The starting design is a 67-residue minibinder that lays its first and last strands against separate strands of its target, with a helix resting on a hydrophobic patch. That target is the autoproteolytic subunit of bacterial translesion error-prone DNA polymerase V.

Target sequence: MYSKNFQRIPILLSDAPLLALLIPNRVCAGFPSPAEDLGAQRIDLTQMLIVHAQATYFLRASGQSMIEAGIFDNDILVVDRAIKPRHNHIVVAVVDGDFTVKRLYQRAGRIKLKAANPTYPDIVPKEGQTIEVWGVVTSSIKQFLV

Starting binder: SEKRLVLSITNYKEGKPPQTYEVYFKDGKFYLYSVESGKEQEITAEELLELFVKYNPNGKIPVIEAQ

This is the structural model for those sequences.
């Protein structure tokens, strides 16, 4: 399987646990809408998480390099590809064709990808190495098991 | 009755501390709770499912390495 070379999309893993959590609650077509209380402070969860709908992707993090940024193994990242990356954004980047999540350092004409874990090295561009910012992480979601 | 935490959401803000939300299930209903404001609102299972189904139409979320 050519997981990293045809669409630059990370290898898929199953999200059955999330769907299994929702399915036991009988989510069906025709489910009655709640009476929406139109208080001025109601949060639309979709609008909170998804600003640019056609540029937003969910990705699942694997590993420990970002734990000091609050991103843990198996968390879901909400990634927006329409946001211009800036210094200190948490980003999904492509390094020599491989996707990773890091904090962007972008100052004084220098760019590097910083881990948010002291036991992991930063990624500094070197001769022949390609680094591309794919999208900006706007949220992380920790899923709990039932 | 007991609440069951379903999701914890961290929303990253430029130049500010992140905003934290919890989705929980209690007494047959889902709720969205803002940790920093202390505000709570009922949400539907349909709202929650629509979010994840719409953005994961095959029921799969791709994995990315945090190494």
């Amino acid at each position: 399987m050519y997981s990293k070379n045809f669409q630059r999309i990370p290898i898929l893993l199953s999200d059955a646990p999330l769907l299994a959590l929702l399915i036991p609650n009988r989510v069906c077509a025709g489910f009655p809408s709640p009476a929406e209380d139109l208080g001025a402070q109601r949060i639309d969860l979709t609008q909170m998480l998804i600003v640019h709908a056609q540029a937003t992707y969910f990705l699942r993090a694997s590993g420990q390099s970002m734990i000091e940024a609050g991103i843990f193994d198996n968390d879901i990242l909400v990634v927006d590809r329409a946001i211009k990356p800036r210094h200190n954004h948490i980003v999904v980047a492509v390094v020599d064709g491989d996707f990773t999540v890091k904090r962007l350092y972008q100052r004084a004409g220098r760019i590097k990808l910083k881990a948010a874990n002291p036991t992991y090295p930063d990624i500094v561009p070197k001769e022949g190495q390609t680094i591309e910012v794919w999208g900006v992480v706007t949220s992380s979601i920790k899923q709990f098991l039932v | 009755s007991e609440k069951r935490l379903v999701l914890s959401i961290t929303n990253y803000k430029e130049g500010k501390p992140p905003q934290t939300y919890e989705v929980y299930f209690k007494d047959g209903k889902f709720y969205l709770y803002s940790v920093e404001s202390g505000k709570e609102q009922e949400i539907t299972a349909e709202e929650l499912l629509e979010l994840f189904v719409k953005y994961n139409p095959n029921g799969k979320i791709p994995v990315i390495e945090a190494q």

Nothing here was measured; the structures and binding effects are all computational predictions. The binder's first strand pairs with the target around Ser140 to Phe144, its last strand runs along target Arg60 to Ser65, and its helix covers target Leu45, Ile50 and Phe58. Each mutant is made from, and compared with, the current lead, initially this design.

We begin with Phe30Trp and Ala66Arg. Binder Phe30 has no lasting target contact, while Ala66 lies against target Gly63 and hydrogen-bonds through its backbone to Ser62, Gln64 and Ser65. The mutant ranks far lower, and no reliable binding arrangement emerges. Arginine may crowd that close backbone pairing, though the tryptophan could also contribute.

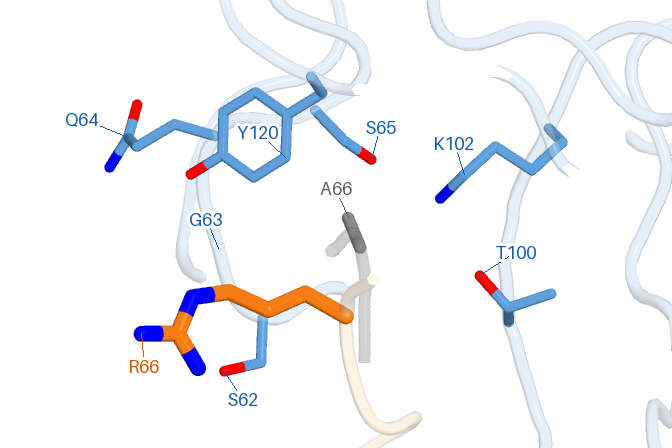
Ala66Arg is shown near target Ser62 to Ser65, with the old side chain gray, the new one orange and target residues blue. Throughout, dashed lines are the polar contacts of just the one model drawn; the description keeps to bonds found in a majority of the models.

Asn11Gln lengthens a binder side chain that hydrogen-bonds to target Ser139 and the backbone of Thr138. The replacement is predicted to be neutral and is not kept. Glutamine reaches the backbone of target Met48 instead, plausibly an even trade.

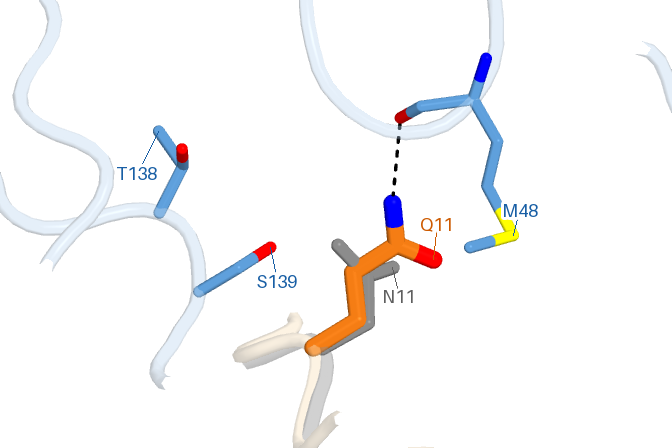
Asn11Gln is shown with target Met48, Thr138 and Ser139.

On the helix, Tyr55His shrinks a ring that rests against target Ile50, Ala53 and Phe58. This mutant scores about level with the current lead, which stays. Histidine retains only Ile50, suggesting that tyrosine's other contacts add little.

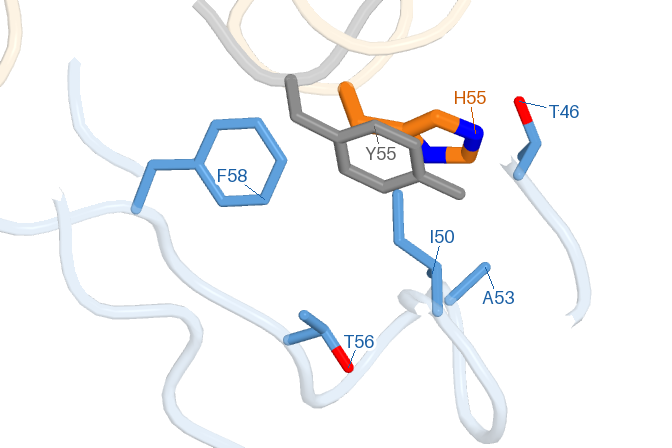
Tyr55His appears beside target Ile50, Ala53 and Phe58.

Val6Pro alters the first strand, where valine touches target Leu21 and pairs its backbone with Phe144. Predicted affinity falls sharply, and the binder cannot be placed with confidence. Proline lacks an amide hydrogen and restricts the backbone, so it probably disrupts the strand pairing.

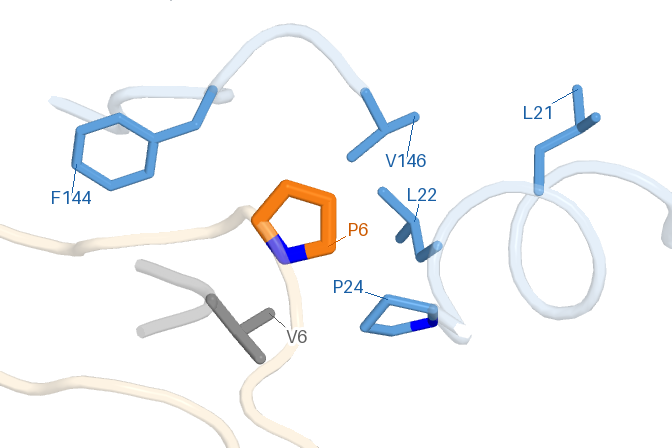
Val6Pro is drawn with target Leu21 and Phe144.

Ala66Phe puts a ring where the binder's alanine nestles against target Ser62 to Ser65. It is expected to hurt. Phenylalanine adds contacts with target Ala61, Thr100 and Val101, but the hydrogen bonds to Gln64 and Ser65 disappear. Extra packing apparently cannot repay lost backbone pairing.

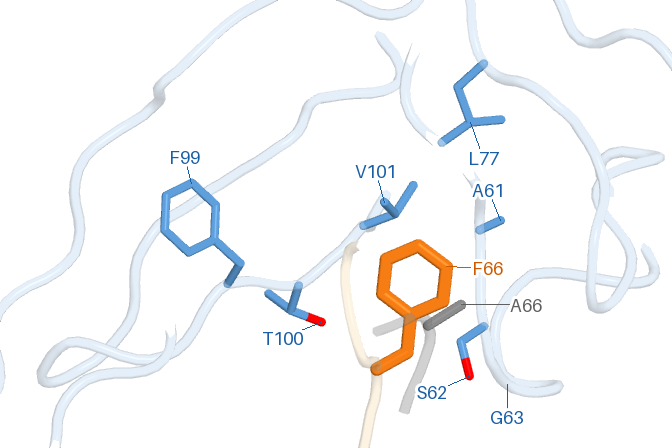
Ala66Phe sits among target Ala61, Ser62, Gly63, Thr100 and Val101.

Next come Tyr12Met and Leu51Val. Binder Tyr12 lies against target Ile90 and Val137 to Ser140, with side-chain hydrogen bonds to Ser140 and the Ala69 backbone; binder Leu51 meets target Leu45, Thr46, Leu49, Ile50 and Phe58. The pair scores below the current lead. Methionine keeps some packing but loses the hydroxyl's bonds, and the shorter valine reaches only Leu45 and Thr46. Either loss could be responsible.

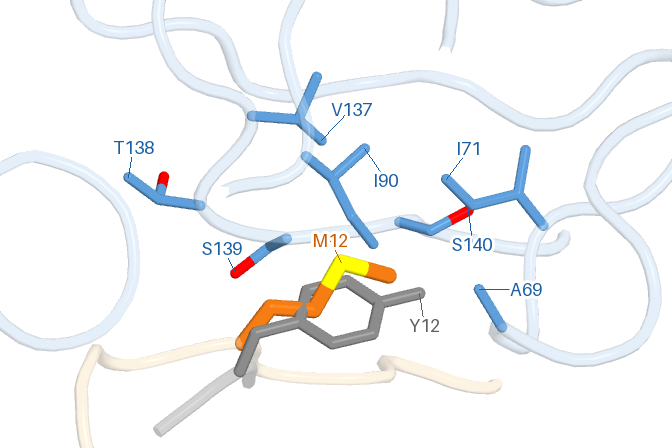
Tyr12Met is shown with target Ala69, Ile90 and Val137 to Ser140.

Glu47Met and Phe52Tyr both change the helix. The glutamate forms a salt bridge with target Arg42, and the phenylalanine contacts target Leu18, Phe58 and Ile141. Together they are predicted to be strongly deleterious, leaving no dependable model of the complex. Burying a hydroxyl among hydrophobic residues may be costly, but its effect cannot be separated from removing the charge.

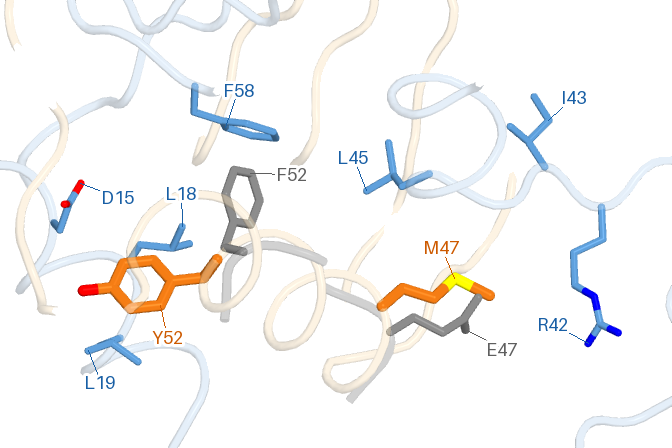
Phe52Tyr and Glu47Met appear with target Leu18, Arg42 and Phe58.

Another mutant combines Leu7Ile with Gly59Asn. Binder Leu7 touches target Ile141 and Gln143, while Gly59, in a loop, just grazes target Asp15, Ala16 and Leu19. It scores far below the current lead. With no trustworthy placement, contacts cannot explain why; perhaps the loop needs glycine's flexibility, or isoleucine's branching fits poorly.

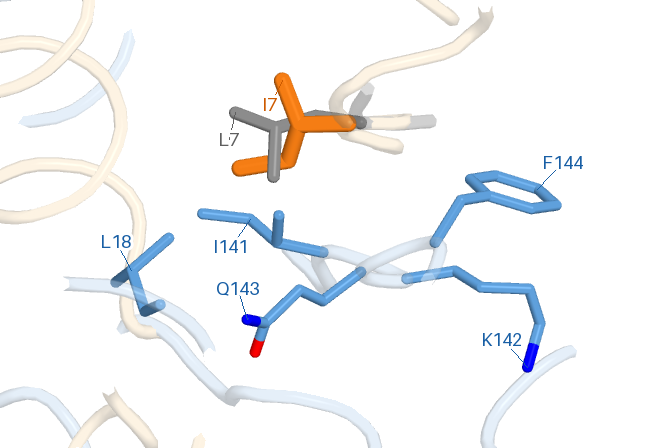
Leu7Ile is laid onto the earlier design's pose, near target Ile141 and Gln143.

Now consider Leu49Tyr with Tyr55Arg. Binder Leu49 leans on target Leu22, and Tyr55 on target Ile50, Ala53 and Phe58. Predicted affinity rises greatly, and this mutant becomes the current lead. Arginine keeps the Ile50 contact and hydrogen-bonds to the backbone of target Thr56, while the new tyrosine only brushes Leu22. Elsewhere, binder Phe30 settles against target Leu21 and Leu22, and binder Glu47 loses its salt bridge. Arginine's long stem and polar tip may suit the edge of the hydrophobic patch, but neither replacement can be credited alone.

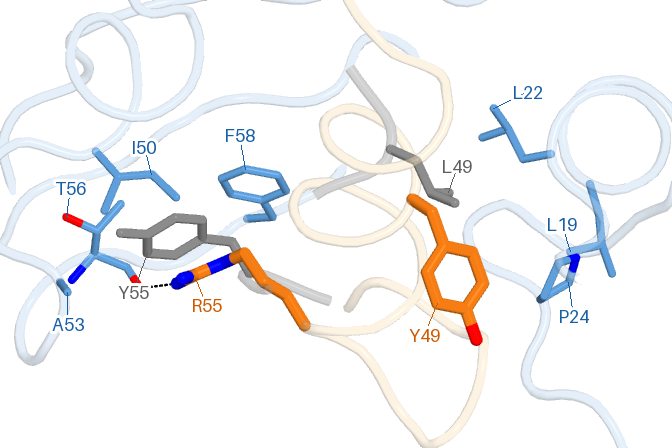
Tyr55Arg and Leu49Tyr are drawn with target Leu22, Ile50 and Thr56.

Tyr49Glu replaces that new tyrosine, which hardly meets target Leu22. The ranking is essentially unchanged, so tyrosine stays. Glutamate touches target Leu19 and forms a salt bridge with Arg26, but binder Phe30 loses its new contacts. These changes may cancel, and the tyrosine ring seems dispensable.

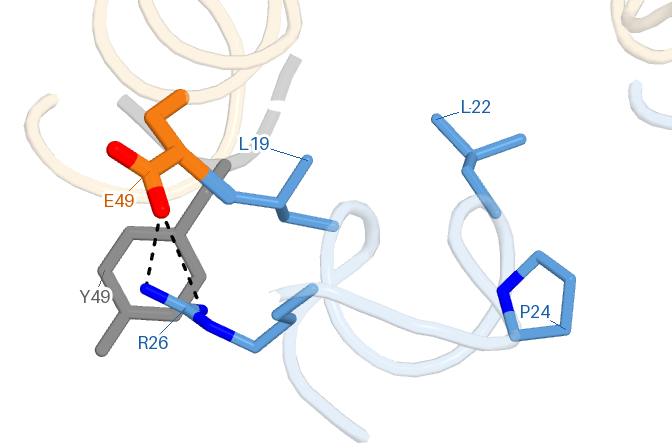
Tyr49Glu appears near target Leu19, Leu22 and Arg26.

In the fourth strand, Lys39Leu replaces a lysine that now only skims target Gln41. The mutant ranks higher and is carried forward as the current lead. Leucine rests against Gln41, and further contacts appear, including binder Phe25 with target Asn25 and binder Phe52 with target Ile11. An uncharged, less flexible side chain may settle here more easily, though the distant adjustments could also matter.

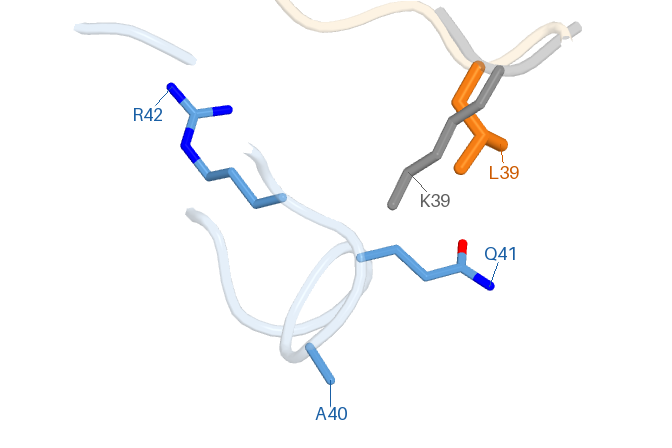
Lys39Leu is shown beside target Ala40, Gln41 and Arg42.

Ala66Val modestly enlarges the binder alanine that pairs with target Ser62, Gln64 and Ser65. Predicted affinity falls. Valine gains contacts with target Ala61, Met66 and Val101, but loses backbone pairing with Gln64 and Ser65, although some hydrogen bonding to Ser65 survives. As with phenylalanine, bulk seems to hold the backbones apart.

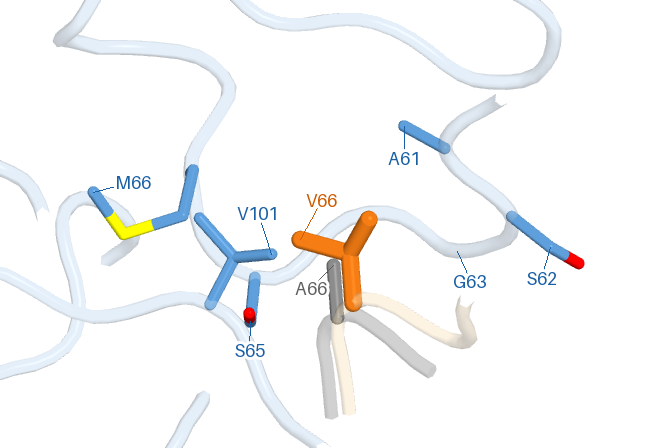
Ala66Val sits among target Ala61, Ser62, Ser65, Met66 and Val101.

Phe52Asp swaps in a carboxylate for a ring that now contacts target Ile11, Leu12, Phe58, Ile76 and Ile141. The replacement is expected to hurt badly. The binder shifts, and aspartate forms a salt bridge with target Arg81 instead. The hydrophobic pocket probably cannot accommodate a charge, and the new bridge seems a poor substitute for filling it.

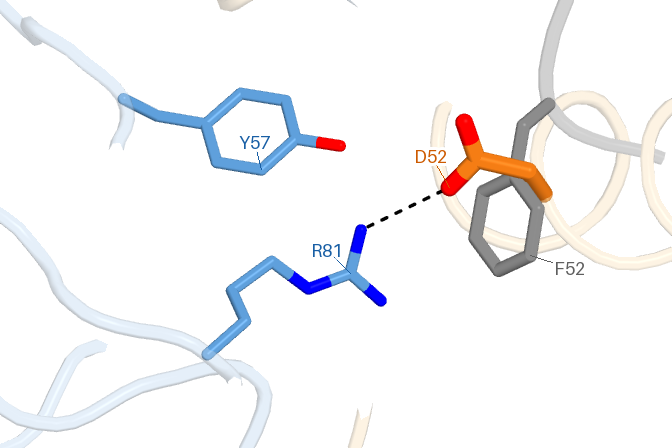
Phe52Asp is shown near target Tyr57 and Arg81, with the old binder laid onto the new pose.

Ser8Thr and Ile9Tyr change neighbours in the first strand. Serine pairs with the backbone of target Lys142 and touches Phe144; isoleucine contacts target Ile141. This mutant ranks much lower, and its position on the target is uncertain. Tyrosine may be too large for the space beside Ile141, but threonine cannot be cleared.

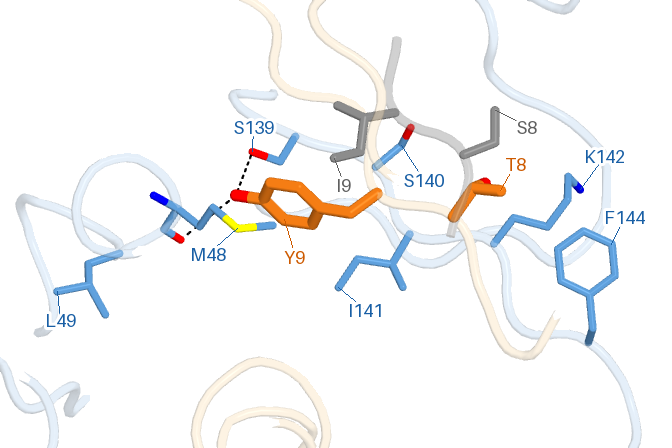
Ile9Tyr and Ser8Thr appear with target Ile141, Lys142 and Phe144.

Leu51Gln places an amide where the binder's leucine meets target Leu45, Thr46, Leu49, Ile50 and Phe58. It is predicted to be highly deleterious. The binder moves, and glutamine finds no stable partner. Taken with the valine mutant, this suggests that the site needs both leucine's reach and its hydrophobicity.

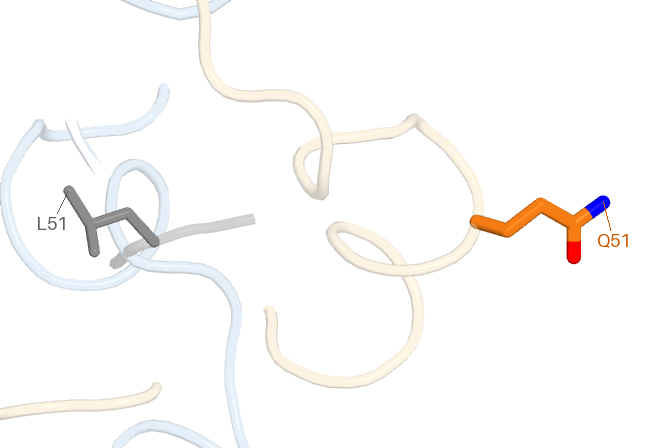
Leu51Gln is shown with the old binder laid onto the new pose and no target residue near enough to draw.

Phe30Ser and Phe52Tyr replace two binder rings. Phe30 now covers target Leu18, Leu21 and Leu22, while Phe52 occupies the pocket around target Phe58 and Ile76. The pair scores far below the current lead. Serine loses touch with the target, and tyrosine contacts Leu18 and Leu22 instead of the pocket. Both mutants carrying Phe52Tyr fare poorly, consistent with an unwelcome hydroxyl, yet neither isolates it.

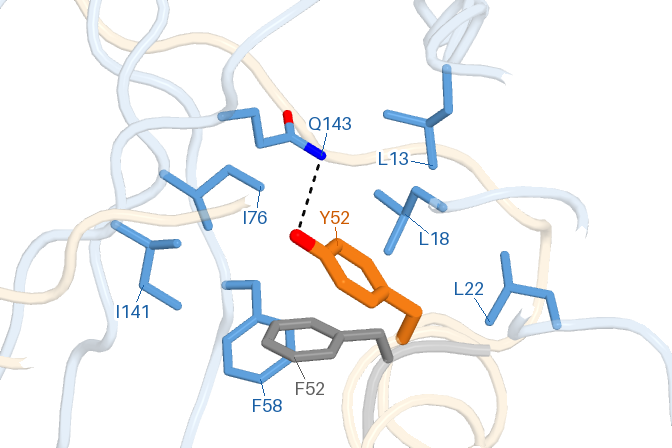
Phe52Tyr is drawn with target Leu18, Leu22, Phe58, Ile76 and Ile141.

Ile43Ser comes with Glu46Arg. Binder Ile43 makes only glancing contact with target Leu45, while Glu46 forms a salt bridge with target Arg26. Predicted affinity drops steeply. Neither new residue holds a target contact, and the binder repositions, losing some first-strand packing. Repulsion from Arg26 is a plausible cause, though isoleucine may also support the binder's own fold.

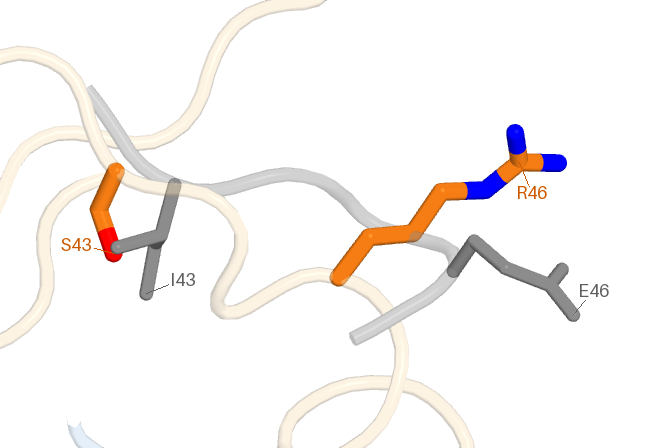
Glu46Arg and Ile43Ser are shown with the old binder laid onto the new pose and no target residue within drawing range.

The best design overall carries Lys39Leu, Leu49Tyr and Tyr55Arg. It ranks far above the start, and its interface is predicted with confidence.

Final binder: SEKRLVLSITNYKEGKPPQTYEVYFKDGKFYLYSVESGLEQEITAEELYELFVKRNPNGKIPVIEAQ

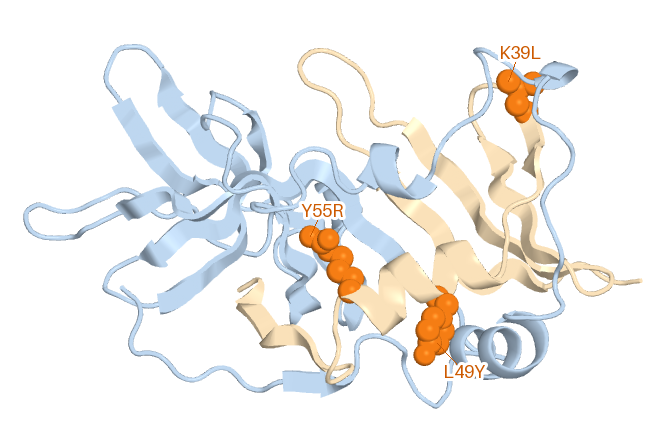
The whole final complex shows the target in pale blue and the binder in pale orange, with side chains that differ from the start as orange spheres.

So what does this target want? The predictions favor backbone pairing at both ends of the binder: a first strand free of proline alongside target Ser140 to Phe144, and a small alanine at position 66, where even valine is costly. Between them, they favor hydrophobic Leu51 and Phe52 against the patch around target Phe58. Paired replacements suggest, less firmly, keeping binder Tyr12 for its hydrogen bonds, Ile9 and Phe30 for packing, and an acidic residue at 46 facing target Arg26.

The edges allow more freedom. The predictions prefer leucine to lysine at binder position 39 and favor Arg55, introduced together with Tyr49, while tolerating glutamine at 11 and glutamate at 49. What they advise against is polarity in the hydrophobic patch, and bulk where the two backbones must meet.